# Mutating a minibinder against a cyclic nucleotide-binding domain

The target is a cyclic nucleotide-binding domain-containing protein from Thermodesulfobacteriota.

Target sequence: MPKNAKFITQDYKEGETLFVQGDTGDYIYIVINGSVEVRKECKGKSECIAKVSSGDILGEMAVLTDEPRCASCVAVEPTRVIMVRDRTLRLALLNNDLPILKPLTSQLIMRFKEAQQQADFYRVKCKKLEQELARLKENLLQFEIQEDN

Starting binder: SKDLIKANFKLISGEVEKAEQSKDPEEKKERIGLIIESLEAMLGAMPEEEFEEQYKELEEIKKLAGENPDEVVKRLKKFVKEFEKAVDEYLKNN

Co-folded model of the target and the binder:
Amino acid sequence: MPKNAKFITQDYKEGETLFVQGDTGDYIYIVINGSVEVRKECKGKSECIAKVSSGDILGEMAVLTDEPRCASCVAVEPTRVIMVRDRTLRLALLNNDLPILKPLTSQLIMRFKEAQQQADFYRVKCKKLEQELARLKENLLQFEIQEDN
Amino acid sequence: SKDLIKANFKLISGEVEKAEQSKDPEEKKERIGLIIESLEAMLGAMPEEEFEEQYKELEEIKKLAGENPDEVVKRLKKFVKEFEKAVDEYLKNN
Repeated sequence: MPKNAKFITQDYKEGETLFVQGDTGDYIYIVINGSVEVRKECKGKSECIAKVSSGDILGEMAVLTDEPRCASCVAVEPTRVIMVRDRTLRLALLNNDLPILKPLTSQLIMRFKEAQQQADFYRVKCKKLEQELARLKENLLQFEIQEDN
Repeated sequence: SKDLIKANFKLISGEVEKAEQSKDPEEKKERIGLIIESLEAMLGAMPEEEFEEQYKELEEIKKLAGENPDEVVKRLKKFVKEFEKAVDEYLKNN
């Protein structure tokens, strides 16, 4: 039954939408061929935030966090994907089931670690910028006090 | 399924490229470890008798993995290409 299939091959034409920001997501996508643009809409403005091609994964966050799709994905050329159902992915991650999914779960582990490292980098950078801003505000206040004229 | 096998080779090839480009020796070693685990899983889904050469080469690569990451990545890059070709031939004939 297609509804119970663990893996679904899907083809998309150029310009076709894989999923829309805000939708519920039950699948992760592995790009076999082609390219997909990740587009995020903020305040009515659409921005391409990534381009995903053969050998990459997309749509994982909605499945892993049980949250709506954080962006839309649109094929920018003829694109073939494998769709992996959320339950299948969760079982592969939790129970080490389905060894054939090891390449997928391994890539997800590395993506999580990369995201964690990036978050740590920006956390440190933001702290430094906050300290510099506080310094500049203090200096500006002292200048205004001294320049009573 | 043949499409899942193709997708897996695409994923593994991408990870080999990321390992090759990594400037952090510890990250490179970690990526190598995950690539090898992925290849072991793919190889385990194949008939052992028809893929003996791949088993042997992967075991040699594993012996080097802790010592020479750049040489290991080079050998993995070649291994993935040849393994995919062998799998394609096997599936075409079966």

Every structure and outcome here is computed, and none is measured.

## K10S, I12F and R31K

Problem: With the starting binder as the template, what do K10S, I12F and R31K do?

Solution: They are predicted to impair binding. In the template, K10 grazes the target around I32, I12 rests on target P103, and R31 lies against target M110 while pairing with E114. The mutant has no reliable placement, so contacts cannot show which mutation is responsible.

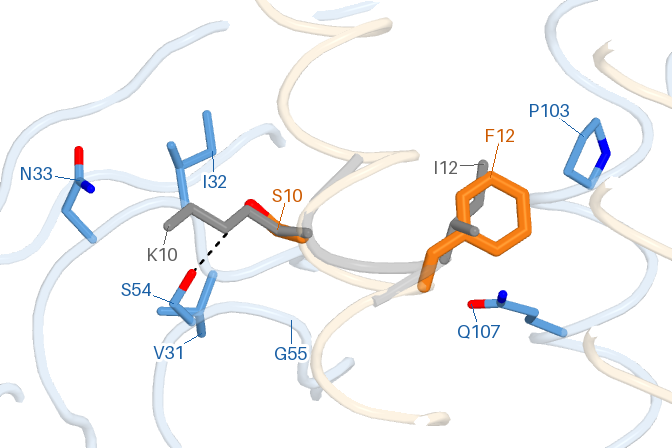
K10S and I12F near target I32, N33 and P103, with old side chains gray, new ones orange and target residues blue. These views use one predicted model apiece and draw its polar contacts as dashes; the text counts only contacts that most of the models share.

## S38D

Problem: How does S38D, in the binder's second helix, fare alone?

Solution: It is strongly disfavored by the calculation. The small, neutral serine sits against target P103, and with aspartate no dependable complex emerges. The added charge may be hard to accommodate in this template.

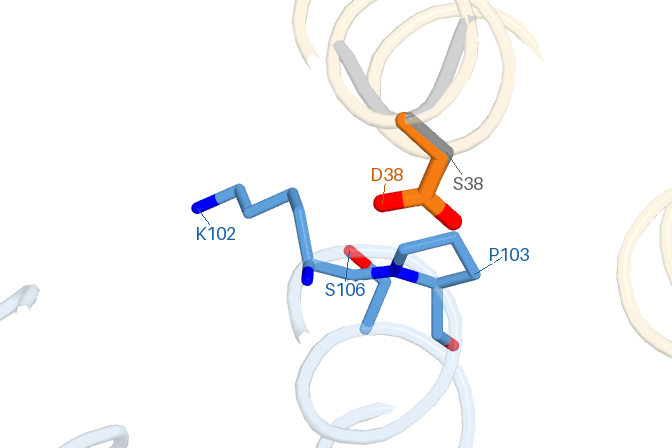
S38D overlaid on the template's pose, beside target K102, P103 and S106.

## G14N and S38D

Problem: What if G14N accompanies S38D?

Solution: This mutant is a far poorer predicted binder than the template. G14, in the binder's first helix, has no lasting target contact, and asparagine there leaves the docking as uncertain as S38D alone does.

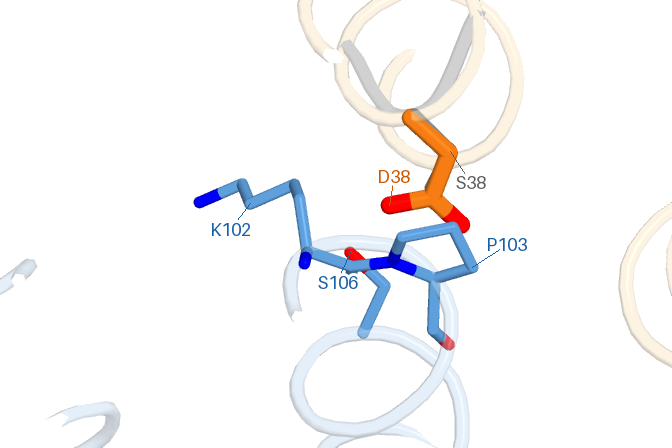
S38D of the double mutant, overlaid on the template's pose near target K102, P103 and S106.

## E15Q and S38D

Problem: What if E15Q accompanies S38D?

Solution: The pair is predicted to improve binding and becomes the template. D38 keeps the contact with target P103, adding a salt bridge to K102 and a hydrogen bond to S106. Binder position 15 trades its hydrogen bond to target Q107 for a light touch. Since S38D alone fares badly, E15Q makes the difference, perhaps because the interface tolerates an acid at either position but not both.

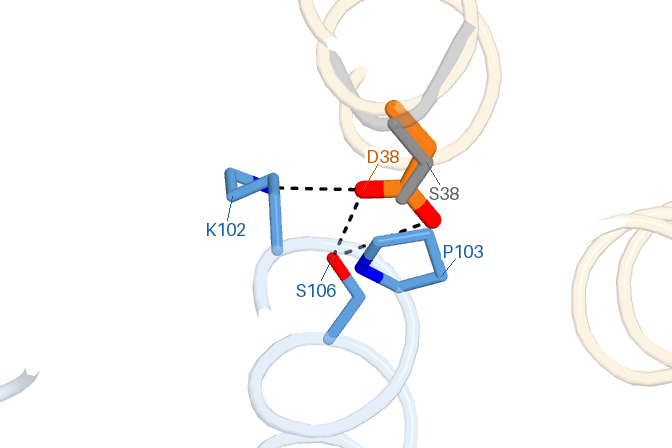
S38D with target K102, P103 and S106.

## A45E

Problem: What follows from A45E, farther along the second helix?

Solution: The calculation favors it, and it is carried forward. Alanine makes no consistent contact, and glutamate only brushes target P99 and I100, too little to explain the gain.

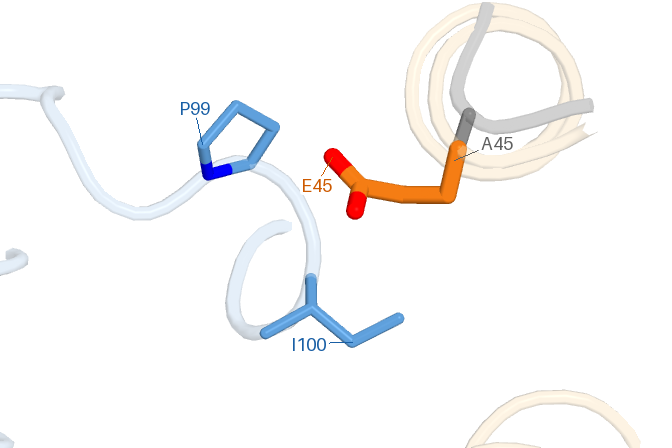
A45E beside target P99 and I100.

## L11M and E27L

Problem: How do L11M and E27L, one on each interface helix, affect the design?

Solution: They are predicted to strengthen binding, and both join the template. The flexible M11 retains target I30, P103 and L104 and exchanges Q107 for G55. Where E27 has no steady partner, L27 lies against target K113 and Q117, whose long side chains offer nonpolar surface. Binder D24 also gains a hydrogen bond to target Q117, and binder L34 reaches target I109. Broader packing probably helps, though neither mutation is isolated.

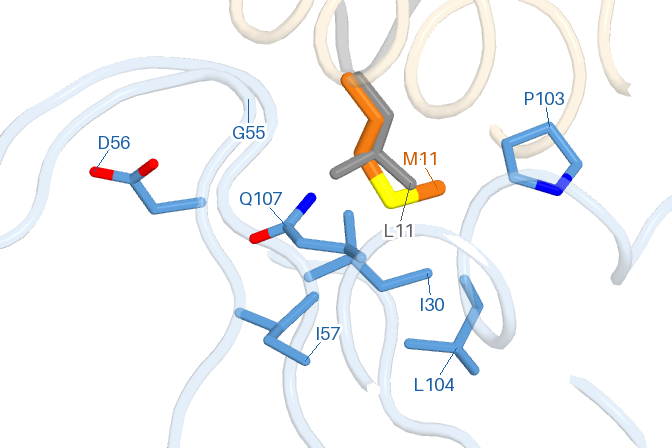
L11M among target I30, G55, P103 and L104.

## M11T and E37Y

Problem: What happens with M11T and E37Y?

Solution: Predicted binding is much weaker, and the mutant finds no convincing pose. Threonine is probably too short and polar for methionine's place among target I30, P103 and L104, while tyrosine cannot reproduce E37's salt bridge to target K102. Either loss could matter.

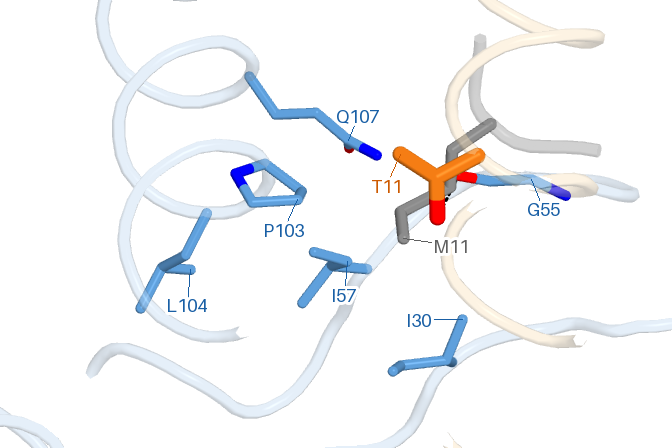
M11T with target I30, G55, P103 and L104.

## E30Q and L34D

Problem: How does the second helix take E30Q and L34D?

Solution: The pair is predicted to impair binding severely, leaving no trustworthy complex to inspect. Glutamine lacks the charge that pairs E30 with target K113. Aspartate puts a charge where L34 nestles against target S106, I109 and M110, a largely nonpolar patch where shedding water would presumably cost it dearly.

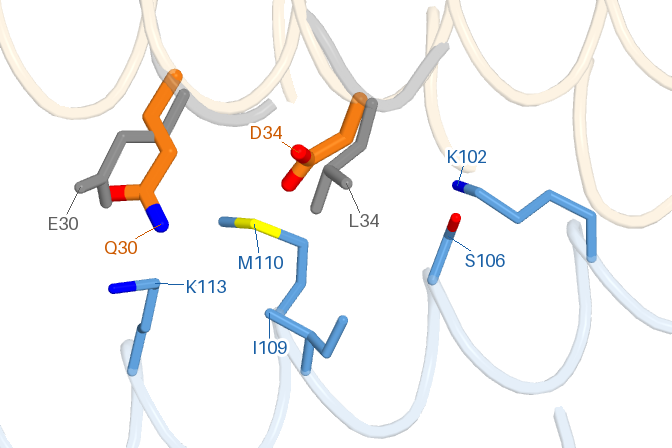
L34D and E30Q overlaid on the template's pose, near target S106, I109, M110 and K113.

## Q15Y

Problem: What does Q15Y do in the first helix?

Solution: It gives a much poorer predicted binder, with no well-defined docking. Q15 only skims target Q107 and M110, so lost contacts explain little. The rigid, bulky ring may not fit there.

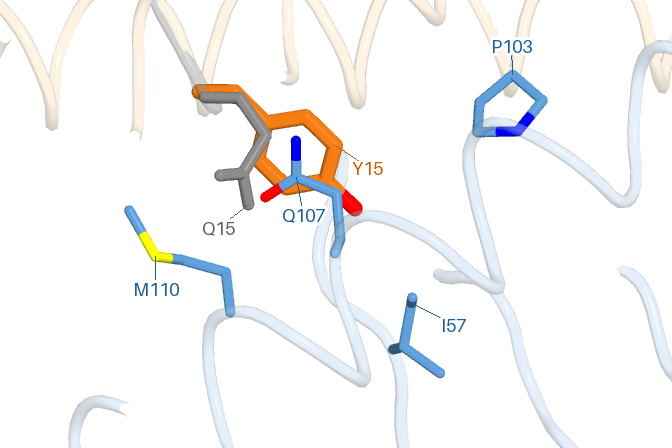
Q15Y near target Q107 and M110.

## K6E, N8F and D24N

Problem: What is the combined effect of K6E, N8F and D24N?

Solution: The mutant is a better predicted binder and becomes the template. F8 gives up asparagine's hydrogen bond to the backbone of target I100 but covers both I100 and P103, a nonpolar surface suited to a ring. E6 still touches target I32, and N24 keeps the hydrogen bond to target Q117 with less packing.

Binder K10, Q15 and L27 settle against target I32, Q107 and M110 respectively, while binder D3 and A7 lose target I82 and I32. The benefit cannot be assigned to one mutation.

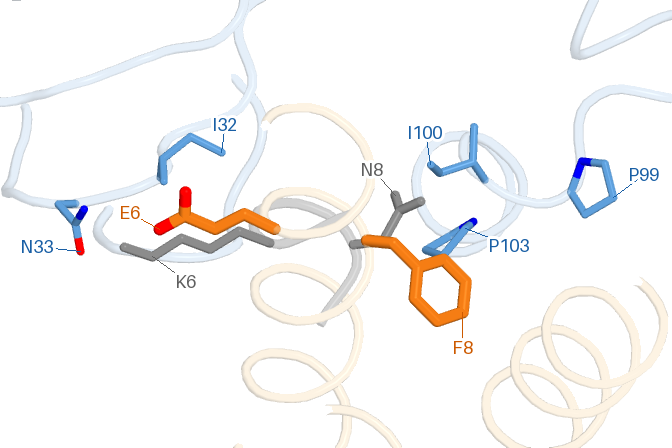
N8F and K6E with target I32, I100 and P103.

## A7L and A41Y

Problem: What comes of enlarging two alanines through A7L and A41Y?

Solution: The calculation disfavors it. L7 extends beyond target I30 to I82 and I100, and Y41 touches target P99 as well as K102. However, binder D3 loses its hydrogen bond to target T9, and binder L4 and E6 leave target I100 and I32. Despite other new contacts, the bulk may shift the first helix out of place.

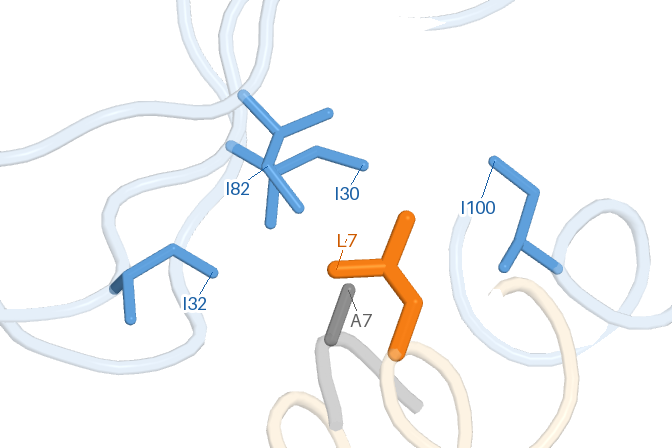
A7L among target I30, I82 and I100.

## N24T

Problem: Does N24T, in a binder loop, matter?

Solution: Predicted binding is about the same, and the template keeps N24. Threonine drops the hydrogen bond to target Q117 and hardly reaches it, suggesting that this bond contributes little.

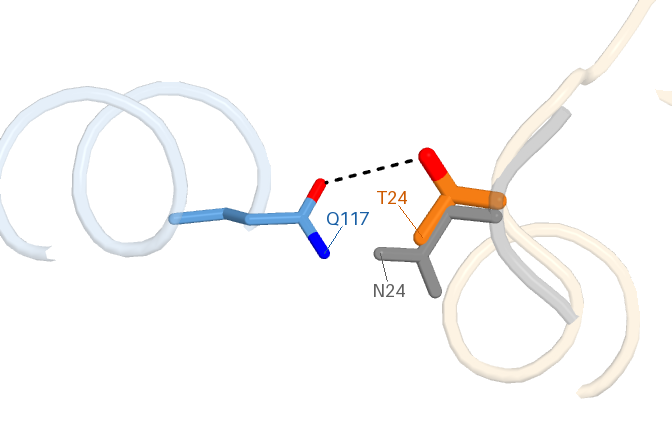
N24T beside target Q117.

## E59A

Problem: What about E59A, in the third helix?

Solution: The calculation is essentially indifferent, so E59 stays. Neither side chain engages the target, which probably explains why removing the charge matters so little.

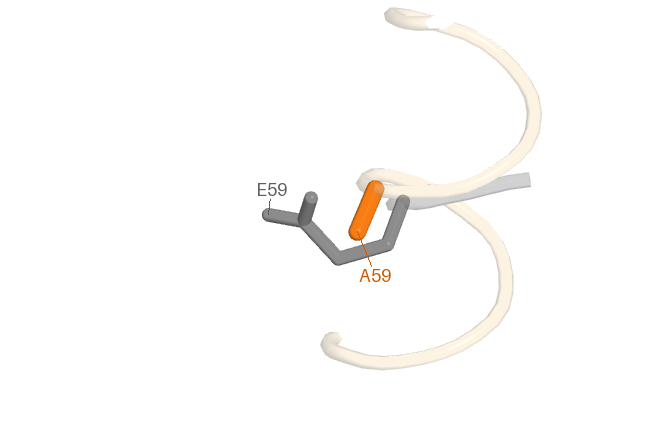
E59A, with no target residue close enough to draw.

## L4V and L34I

Problem: How do the hydrophobic swaps L4V and L34I compare with the template?

Solution: They are predicted to weaken binding. V4 still meets target F7, I82 and I100, and I34 still meets target S106, I109 and M110, but binder L27 loses target M110. Both new residues branch next to the backbone, which may loosen the fit and generally suits helices less well than leucine does.

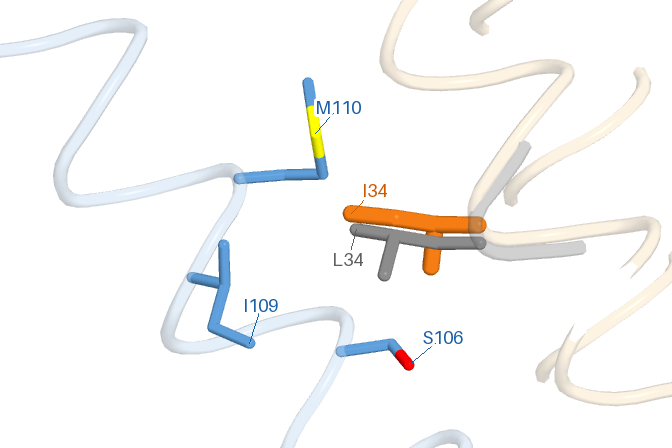
L34I against target S106, I109 and M110.

## I5F and K18I

Problem: What do I5F and K18I do along the first helix?

Solution: They make a poorer predicted binder. F5 rests on target I100 just as isoleucine does, whereas I18 forfeits lysine's salt bridge to target D56. Binder E37 also loses its bridge to target K102. These losses plausibly outweigh a new contact between binder M42 and target I100.

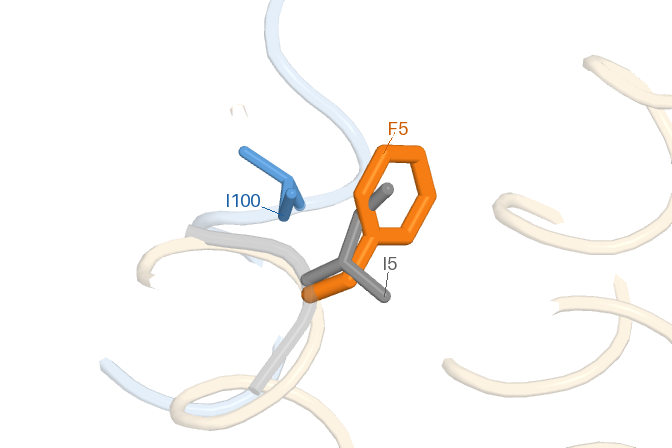
I5F beside target I100.

## G14N and I32V

Problem: How does the binder respond to G14N and I32V?

Solution: Predicted binding barely changes, and neither mutation is kept. N14 touches target G55 and forms hydrogen bonds to D56 and the backbone of S54, while binder position 32 stays out of contact. The new bonds may merely replace bonds to water.

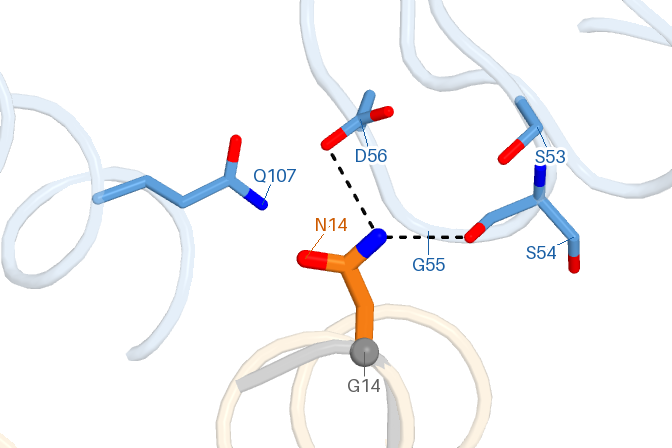
G14N with target S54, G55 and D56.

## L64V

Problem: What is the effect of L64V?

Solution: It is roughly neutral in the calculation, and the template stands. This third-helix position makes no sustained target contact with either side chain.

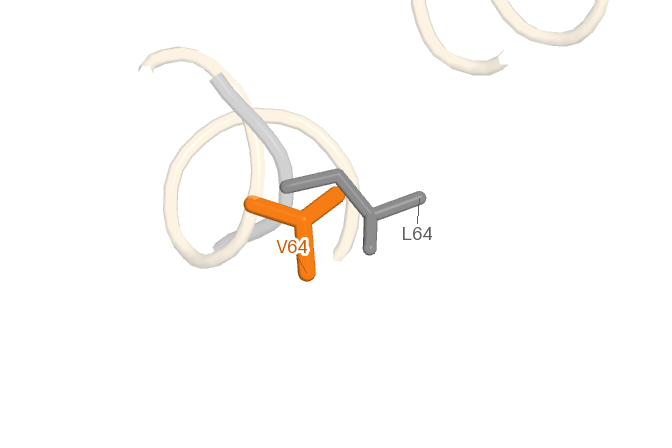
L64V, with no target residue within drawing range.

## K10L, E37S and E45F

Problem: What happens when K10L, E37S and E45F replace three charged residues?

Solution: The mutant is disfavored by the calculation. L10 stays on target I32 but loses lysine's hydrogen bond to N33. S37 offers target K102 a hydrogen bond in place of a salt bridge, and F45 meets target P99, as the template's glutamate does. Polar interactions seem to be sacrificed without new partners in return.

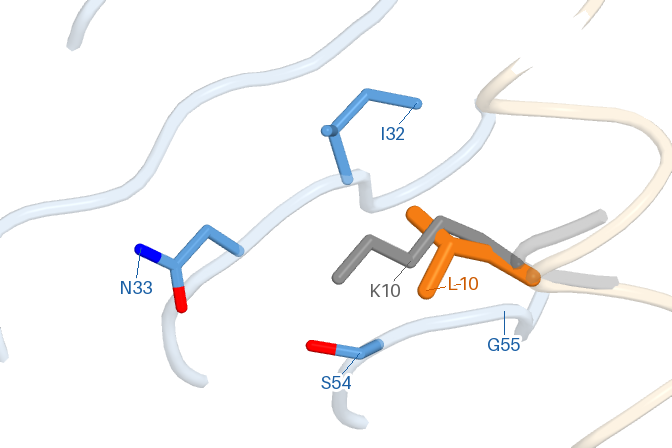
K10L near target I32 and N33.

## What this target wants from a binder

The best design carries K6E, N8F, L11M, E15Q, D24N, E27L, S38D and A45E. It is a far better predicted binder than the start, with a confidently modelled interface.

Final binder: SKDLIEAFFKMISGQVEKAEQSKNPELKKERIGLIIEDLEAMLGEMPEEEFEEQYKELEEIKKLAGENPDEVVKRLKKFVKEFEKAVDEYLKNN

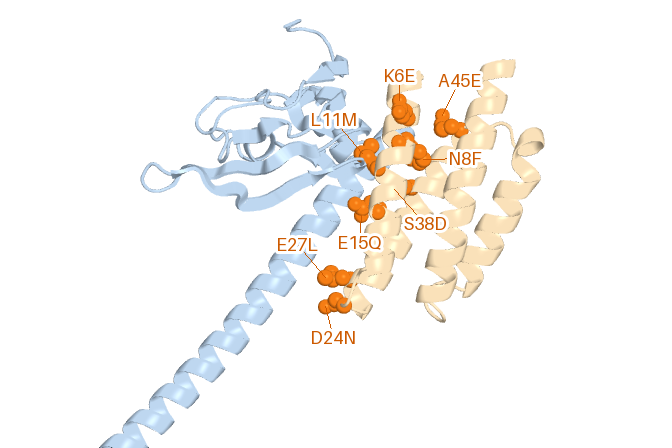
The final complex, with the target pale blue, the binder pale orange and side chains that differ from the start as orange spheres.

The predictions favor a hydrophobic core spread over two helices. On the first, binder L4, F8 and M11 together cover target F7, I30, I82, I100, P103 and L104. On the second, binder L27 and L34 follow the target helix from S106 to Q117.

Around this core, they favor complementary charges: acids at binder 37 and 38 for target K102 and at 30 for target K113, and bases at 18 and 31 for target D56 and E114. Binder D38 is favored only alongside the neutral Q15. Many of these preferences are inferred from combined mutations.

The calculation argues against tyrosine at binder 15, or acids at both 15 and 38. It also disfavors mutants that put short polar residues at 11 or 34, enlarge both 7 and 41, swap L4 and L34 for valine and isoleucine, or remove salt bridges. Hydrogen bonds at 14 and 24 and the tested third-helix mutations make little predicted difference.